Engineer: The target is a conjugal transfer protein from Clostridioides difficile: MNIIQEDISDLVIEKINKDYSFVKLVNIIYQQDDNQITAIAGVKCLDRQTKTIQISQYELLLGKQDN

The starting antibody Fv, numbered sequentially along each chain, is: VH: QVQLPESGPRLVKPSETLSLTCSVSGESISSDRYYWTWIRQHPGKGLEWIGNIDYSGNTYYSPSLKTRLTISIDTSKNQFYLRLNSATAADTAVYYCARGLSNSSGGSYQYIALDVWGQGTTVTVSS VL: DIVMTQSPLSLPVTPGEPASISCRSSQSYIYSVGFDFVDWYLQKPGQSPQLLIYLTDFRASGVPDRFSGSGSGTYFTLKISRVEAEDVGVYYCMQSTQGRPTFGQGTKVEIK

The predicted pose of the binder on its target:
């Protein structure tokens, strides 16, 4: 069984609203269900308009596994 | 210099509708970065959340007030409003409007930080 | 709904000394999807509340660095490293879950 590992930060940066700046990952939970590997990532980001720190949560598909 | 003055009648008779206006100045109310919030404080007591509205008109209400409560927004006037029907003496309080931070980053999460507050207006419900 | 319980409810302080206020929530996000956060507000005598700390430990703009917040799960703390006379008032913690903010009952800080 192969598990595909990816840079979680890059996946979040791809999904995040362009008016926000990624700051850091603060929590990652990996899940495997059937043939699917996902992560739930908590991130700090900067809202460039309000100049405030925000916390956002993303569900990320990391890959699929065939056994 | 964002300011959120509250206005409306200061004396309301029982069974009548309590109506307040929050006038937002120094910024546009049409932003996906903020919620607009009503909070009240009974005499000598702590803070009680009433409800929120966003720029699109989506509302969230306190369960204890929901059946009597309407919050609305008029983006062309840069104002949002509180209506509380069937007022009783228990509604006597200082009423605040406040700006809450909304998350539009594209992820799922909901939180509120009330970073700007109005001066508050006292509403007395009495015969 | 989540209940926020503050301790102490009354806090007499001496200027120049540290002070600490705690806030406890009745529930936590115990699964991976949630993050537990509180905000802290100060209501000075005769004034409306003002935001001090958000997301547990971030100071709002203009807030002196003598104020700090910490905590996780169900237990959160506001600390004032060196109390000044202007710090008197009622401090409230607040937590939001599903868009329903819940305030603590308040901690009155006063000069003894």
């Amino acid at each position: 069984m192969n598990i595909i590992q990816e840079d979680i930060s890059d996946l979040v940066i791809e999904k995040i609203n362009k008016d926000y700046s990624f700051v850091k990952l603060v929590n990652i939970i990996y899940q495997q269900d059937d043939n699917q590997i996902t992560a739930i990532a908590g991130v700090k980001c900067l809202d460039r308009q309000t100049k405030t720190i925000q916390i956002s949560q993303y569900e990320l598909l990391l890959g699929k596994q065939d056994n | 210099q964002v300011q959120l003055p509250e206005s409306g009648p200061r004396l309301v008779k029982p069974s009548e509708t309590l109506s307040l206006t929050c006038s937002v100045s120094g910024e546009s109310i049409s932003s996906d970065r903020y919620y607009w919030t009503w909070i009240r404080q009974h005499p000598g007591k702590g803070l009680e959340w009433i409800g929120n509205i966003d720029y699109s008109g989506n509302t969230y209400y306190s369960p204890s007030l929901k059946t009597r409560l309407t919050i609305s927004i008029d983006t062309s006037k840069n104002q949002f409003y509180l209506r509380l029907n069937s007022a009783t003496a228990a509604d006597t309080a200082v009423y605040y409007c406040a700006r809450g931070l909304s998350n539009s980053s594209g992820g799922s999460y909901q939180y509120i930080a009330l970073d700007v507050w109005g001066q508050g207006t006292t509403v007395t419900v009495s015969s | 709904d989540i209940v926020m319980t503050q301790s102490p409810l009354s806090l007499p302080v001496t200027p120049g000394e540290p002070a600490s206020i705690s806030c406890r929530s009745s529930q936590s996000y115990i699964y991976s999807v949630g993050f537990d956060f509180v905000d802290w507000y100060l209501q000075k005598p005769g004034q409306s509340p003002q935001l001090l700390i958000y997301l547990t430990d971030f100071r709002a703009s203009g807030v002196p660095d003598r104020f700090s917040g910490s905590g996780s799960g169900t237990y959160f703390t506001l600390k004032i490293s060196r109390v000044e006379a202007e710090d008197v008032g009622v401090y409230y913690c607040m937590q939001s879950t599903q868009g329903r903010p819940t305030f603590g009952q308040g901690t009155k800080v006063e000069i003894k």

Analyst: All structures and effects of swaps discussed here are computed predictions, not measurements.

Engineer: The first round is VL F58E, in CDR-L2. What happens?

Analyst: The modelled interaction gets stronger. The phenylalanine lies against target K44 and I53. Glutamate keeps both contacts and adds a salt bridge to K44, so an acid probably suits this lysine better than a neutral ring does. This becomes the parent sequence.

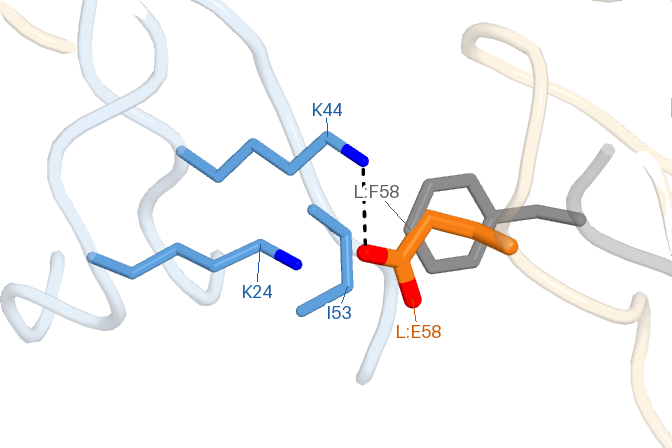
VL F58E near target K24, K44 and I53, with the old side chain gray, the new one orange and target residues blue. Only one of the repeated predictions is pictured each time, with dashes for its possible hydrogen bonds; the discussion ignores those that don't recur across predictions.

Engineer: What about VH S104P + VH S105A in CDR-H3, with VL F37N in CDR-L1?

Analyst: The combination is predicted to be harmless, with no gain, so the parent sequence stays. VH P104 only grazes target Y20, VH A105 gives up hydrogen bonds to target N17, S56 and Y58, and VL N37 loses most of the ring's contact with target V26 and I55. A new backbone bond from VH S102 to target Q54 may compensate.

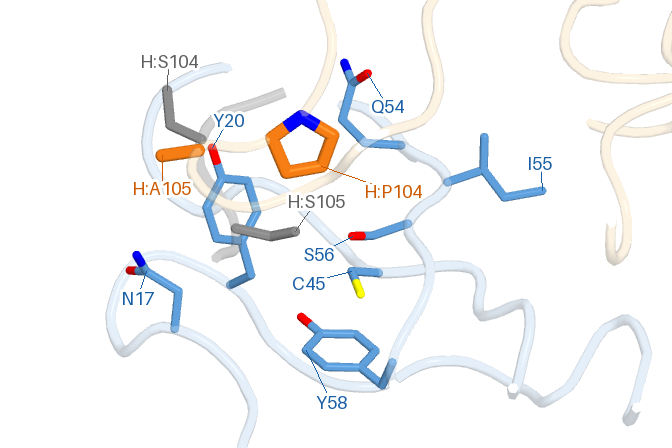
VH S104P + VH S105A near target N17, Y20, S56 and Y58.

Engineer: And VH S105L + VH Y111L + VL S32K?

Analyst: The modelled interface improves, and all three swaps are carried forward. VH L105 trades serine's bonds to target N17, S56 and Y58 for contact spanning Y20, C45, Q54 and S56. The CDR-H3 backbone bonds to target Q54 through VH S102, S104 and L105. VH L111 loses the tyrosine's contact with target I55, while VL K32 brushes target Q57. No single swap can be credited.

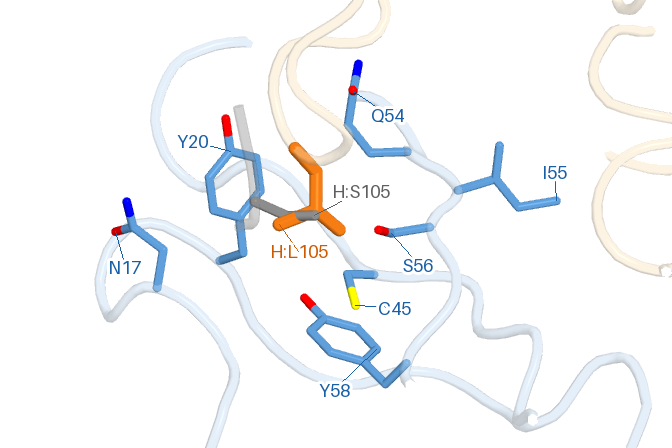
VH S105L near target Y20, C45, Q54 and S56.

Engineer: How does VL V33I, in CDR-L1, compare?

Analyst: Predicted binding is about the same. Valine only skims target N27, whereas isoleucine reaches I29, I40 and G42. That extra hydrophobic contact brings no evident benefit, and the parent sequence keeps valine.

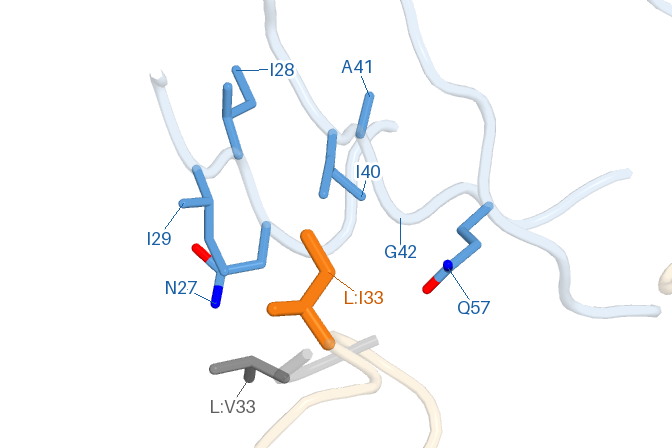
VL V33I near target N27, I29, I40 and G42.

Engineer: What comes of VH S31G + VL L55D + VL D57F?

Analyst: Predicted binding is far weaker, and the swaps are dropped. The variant has no reliable placement on the target, so only the old contacts can guide us. VH S31 just grazes target Q49, but VL L55 rests against target K44, I53, Q54 and I55, and VL D57 forms a salt bridge with K44. Putting a charge on that largely hydrophobic patch while removing the lysine's partner is a plausible cause, though the effects cannot be separated.

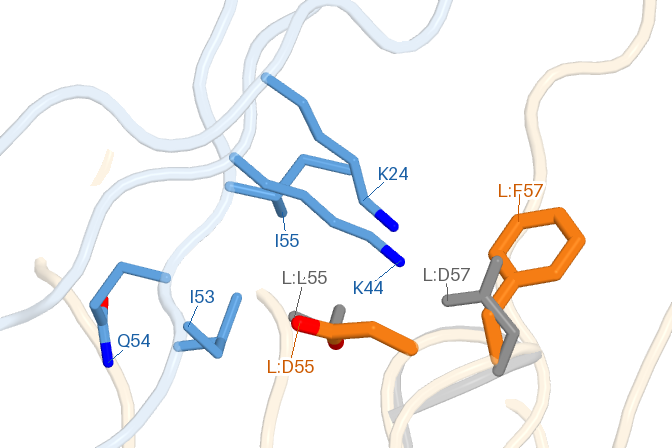
VL L55D + VL D57F laid onto the parent sequence's pose, near target K44, I53, Q54 and I55.

Engineer: Next is VL E58M. How does it fare?

Analyst: The calculation disfavors it. In the parent sequence, the glutamate forms salt bridges with both target K24 and K44. Methionine still touches K44 and I53 but cannot pair with a charge. Glutamate has now outperformed both phenylalanine and methionine, which suggests that its charge is what matters, and it stays.

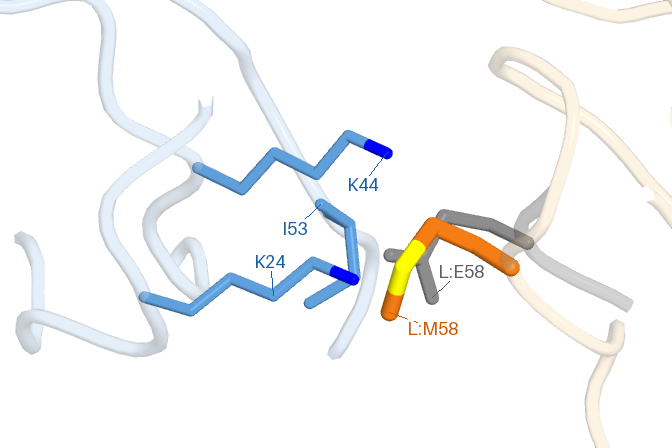
VL E58M near target K24, K44 and I53.

Engineer: What does VL Y54W, a framework swap, do?

Analyst: The modelled interface deteriorates sharply, so tyrosine is retained. It both leans on target I53 and hydrogen-bonds to that residue's backbone. Tryptophan keeps the contact but loses the bond, and VH L101 and S102 lose their respective holds on target T52 and Q54. The missing hydroxyl, the added bulk or both may be responsible.

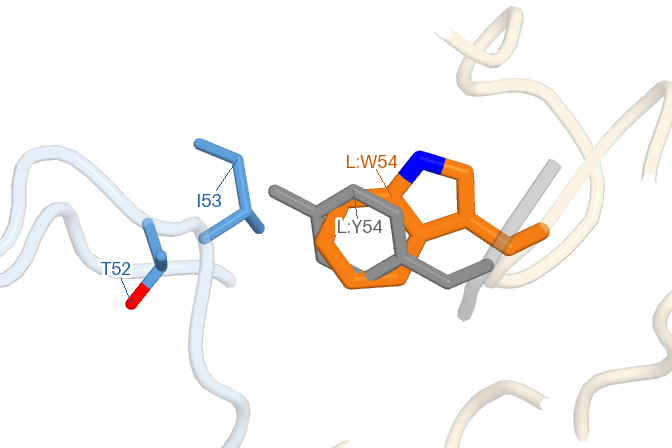
VL Y54W near target T52 and I53.

Engineer: What about the reversion VH L105S?

Analyst: It is predicted to be harmless, and the parent sequence keeps leucine. Serine loses contact with target C45 but still touches Y20 and Q54 and hydrogen-bonds to S56, while VH N103 regains a bond to the target I55 backbone. Either residue seems to fit, so leucine alone is unlikely to explain the third round's gain.

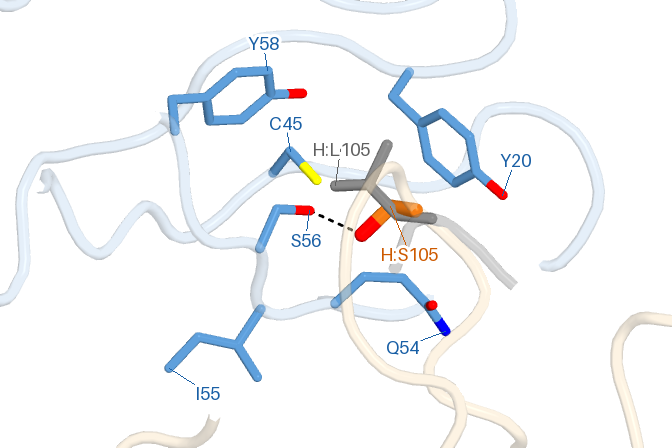
VH L105S near target Y20, C45, Q54 and S56.

Engineer: And VH Y34T, in CDR-H1?

Analyst: The modelled interaction gets weaker, and the swap is discarded. Tyrosine makes only light contact with target T50, and threonine makes none that lasts. However, VH S104 and L105 also lose their hydrogen bonds to target Q54, so the ring may help by holding CDR-H3 in position.

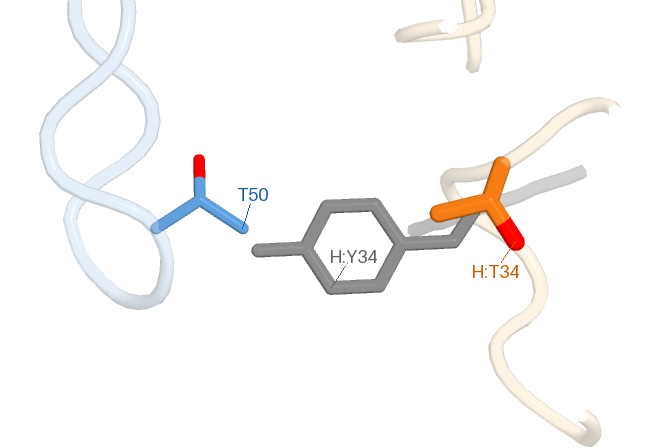
VH Y34T near target T50.

Engineer: Does VL Y31L, in CDR-L1, change anything?

Analyst: The modelled interface is essentially unchanged. Neither residue contacts the target consistently, which probably explains the tolerance. The parent sequence stays.

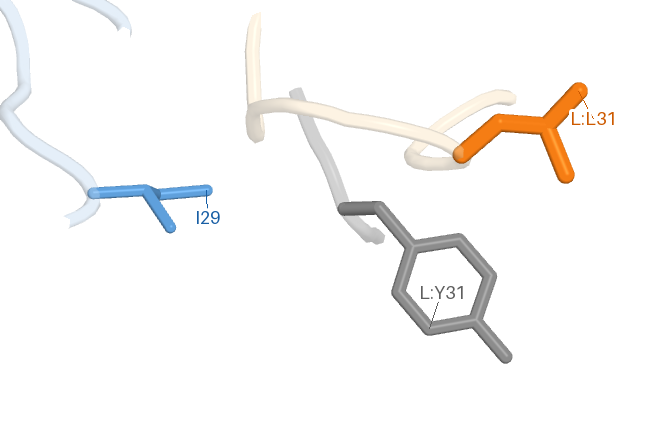
VL Y31L near target I29.

Engineer: How does VL Y54V turn out?

Analyst: It is strongly disfavored by the calculation and is not kept. Valine loses both the contact with target I53 and the bond to its backbone, and VH S104 and L105 let go of target Q54. A larger and a smaller residue have each lost the I53 bond at great cost, suggesting that the site needs tyrosine's particular reach and hydroxyl.

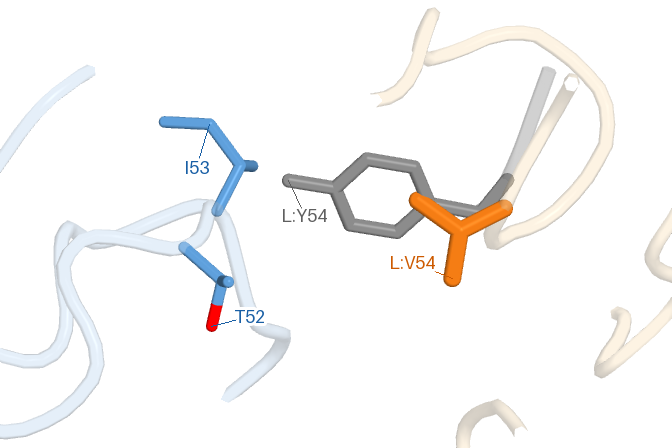
VL Y54V near target T52 and I53.

Engineer: What about VH S102Y + VH S104L + VL D57T?

Analyst: Predicted binding is weaker, so the parent sequence stands. VH Y102 preserves the backbone bond to target Q54, but VH L104 loses serine's bonds to target Y20 and Q54, and VH L105 also parts from Q54. VL T57 replaces the salt bridge to target K44 with a neutral hydrogen bond. Any of these losses could contribute.

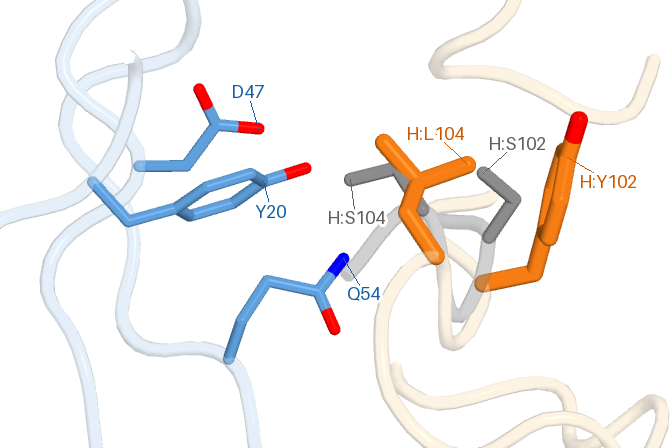
VH S102Y + VH S104L near target Y20, D47 and Q54.

Engineer: And VH S104R by itself?

Analyst: The modelled interaction holds level, and the swap is not adopted. Arginine keeps the backbone bond to target Q54, drops serine's side-chain bonds to Y20 and Q54, and forms no salt bridge with nearby D47. Those side-chain bonds therefore look dispensable.

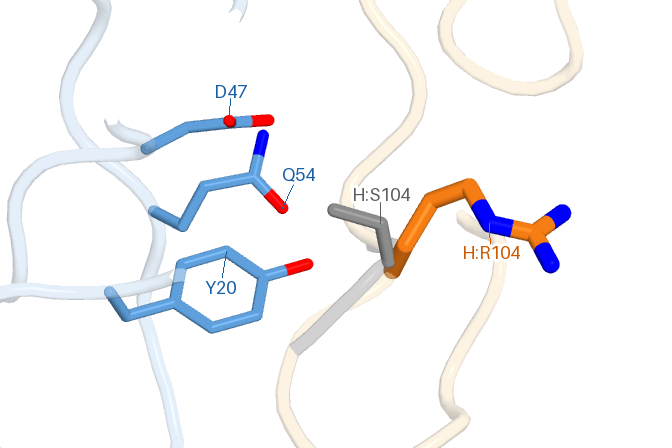
VH S104R near target Y20, D47 and Q54.

Engineer: How about VH S104N?

Analyst: This swap is predicted to be helpful and joins the parent sequence. Asparagine retains only the backbone bond to target Q54, just as arginine does, so its own contacts do not explain the gain. Elsewhere, VH R33 gains a salt bridge to target D19 and settles against D47, and VH N103 meets target Q54. An indirect effect through loop shape is possible.

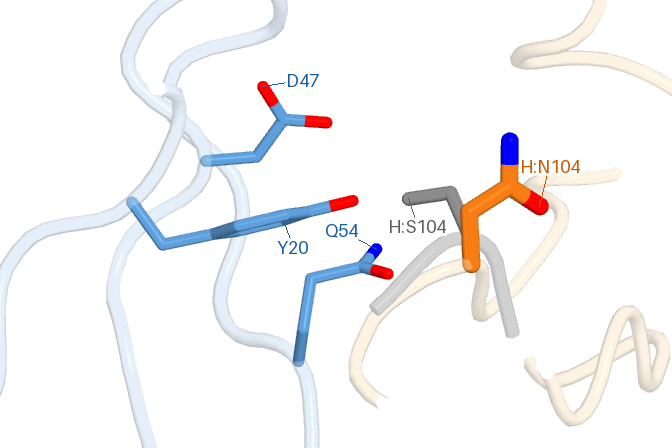
VH S104N near target Y20, D47 and Q54.

Engineer: What is the effect of VH I112K, in CDR-H3?

Analyst: The modelled interface deteriorates, so isoleucine stays. It lightly touches target I53 and Q54, whereas lysine finds no lasting partner. Backbone bonds from VH S102 and N104 to target Q54, and from VH L105 to target Y20, disappear despite new contacts elsewhere. The hydrophobic side chain may support the loop's bound shape.

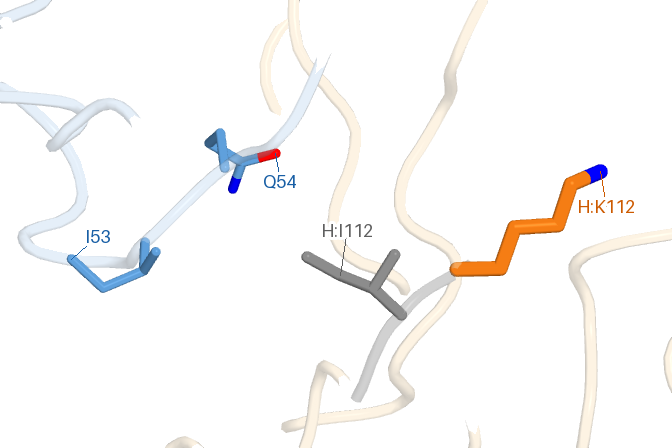
VH I112K near target I53 and Q54.

Engineer: And VH R33K + VH I112K + VL V33L?

Analyst: The set is predicted to be very harmful and is dropped. VH K112 again loses contact, and the same CDR-H3 bonds vanish. VH K33 pairs with target D47 and hydrogen-bonds to Y20 but misses D19, while arginine's broad charged group engages both acids. VL L33 makes fuller contact with target Q57. Losing the D19 bridge may explain why this fares worse than VH I112K alone, but that swap is not isolated.

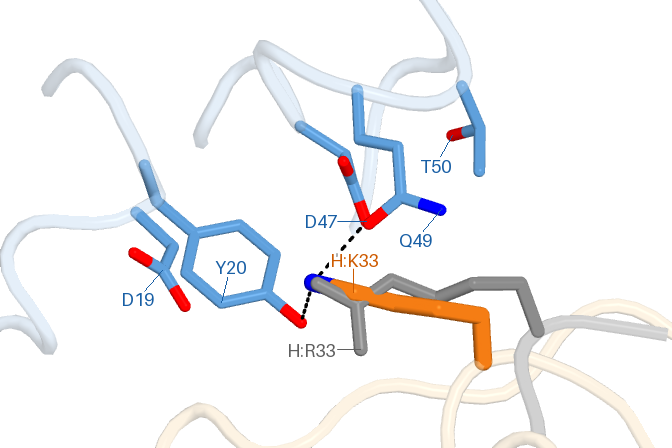
VH R33K near target D19, Y20 and D47.

Engineer: Which design is best overall?

Analyst: The one carrying VH S104N + VH S105L + VH Y111L + VL S32K + VL F58E. Its predicted binding is far stronger than the starting design's, with moderate confidence in the modelled interface. Its sequence is: VH: QVQLPESGPRLVKPSETLSLTCSVSGESISSDRYYWTWIRQHPGKGLEWIGNIDYSGNTYYSPSLKTRLTISIDTSKNQFYLRLNSATAADTAVYYCARGLSNNLGGSYQLIALDVWGQGTTVTVSS VL: DIVMTQSPLSLPVTPGEPASISCRSSQSYIYKVGFDFVDWYLQKPGQSPQLLIYLTDERASGVPDRFSGSGSGTYFTLKISRVEAEDVGVYYCMQSTQGRPTFGQGTKVEIK

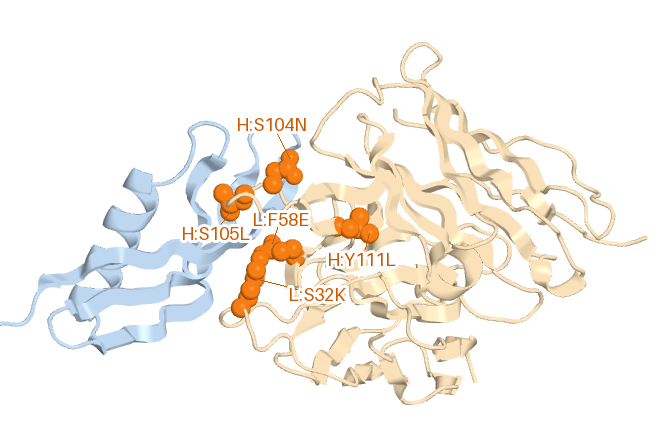
The final complex, with the target pale blue, the binder pale orange and side chains that differ from the start as orange spheres.

Engineer: What does this target want from a binder?

Analyst: The predictions favor acids facing target K24 and K44, most clearly glutamate at VL 58, with VL D57 also pairing with K44. Along the target strand containing I53 and I55, they favor tyrosine at VL 54, bonded to the backbone. Hydrophobic VL L55 and F35 cover that strand and VH R33 bridges target D19 and D47, although none of these is tested alone.

They also favor a CDR-H3 whose backbone bonds to target Q54, with asparagine at VH 104 and apparent support from VH Y34 and I112. VH 105 accepts serine or leucine, and VL 31 and 33 tolerate the hydrophobic swaps tried. The changes to avoid are replacing VL Y54, removing acids opposite the lysines, shrinking VH Y34 and putting lysine at VH 112.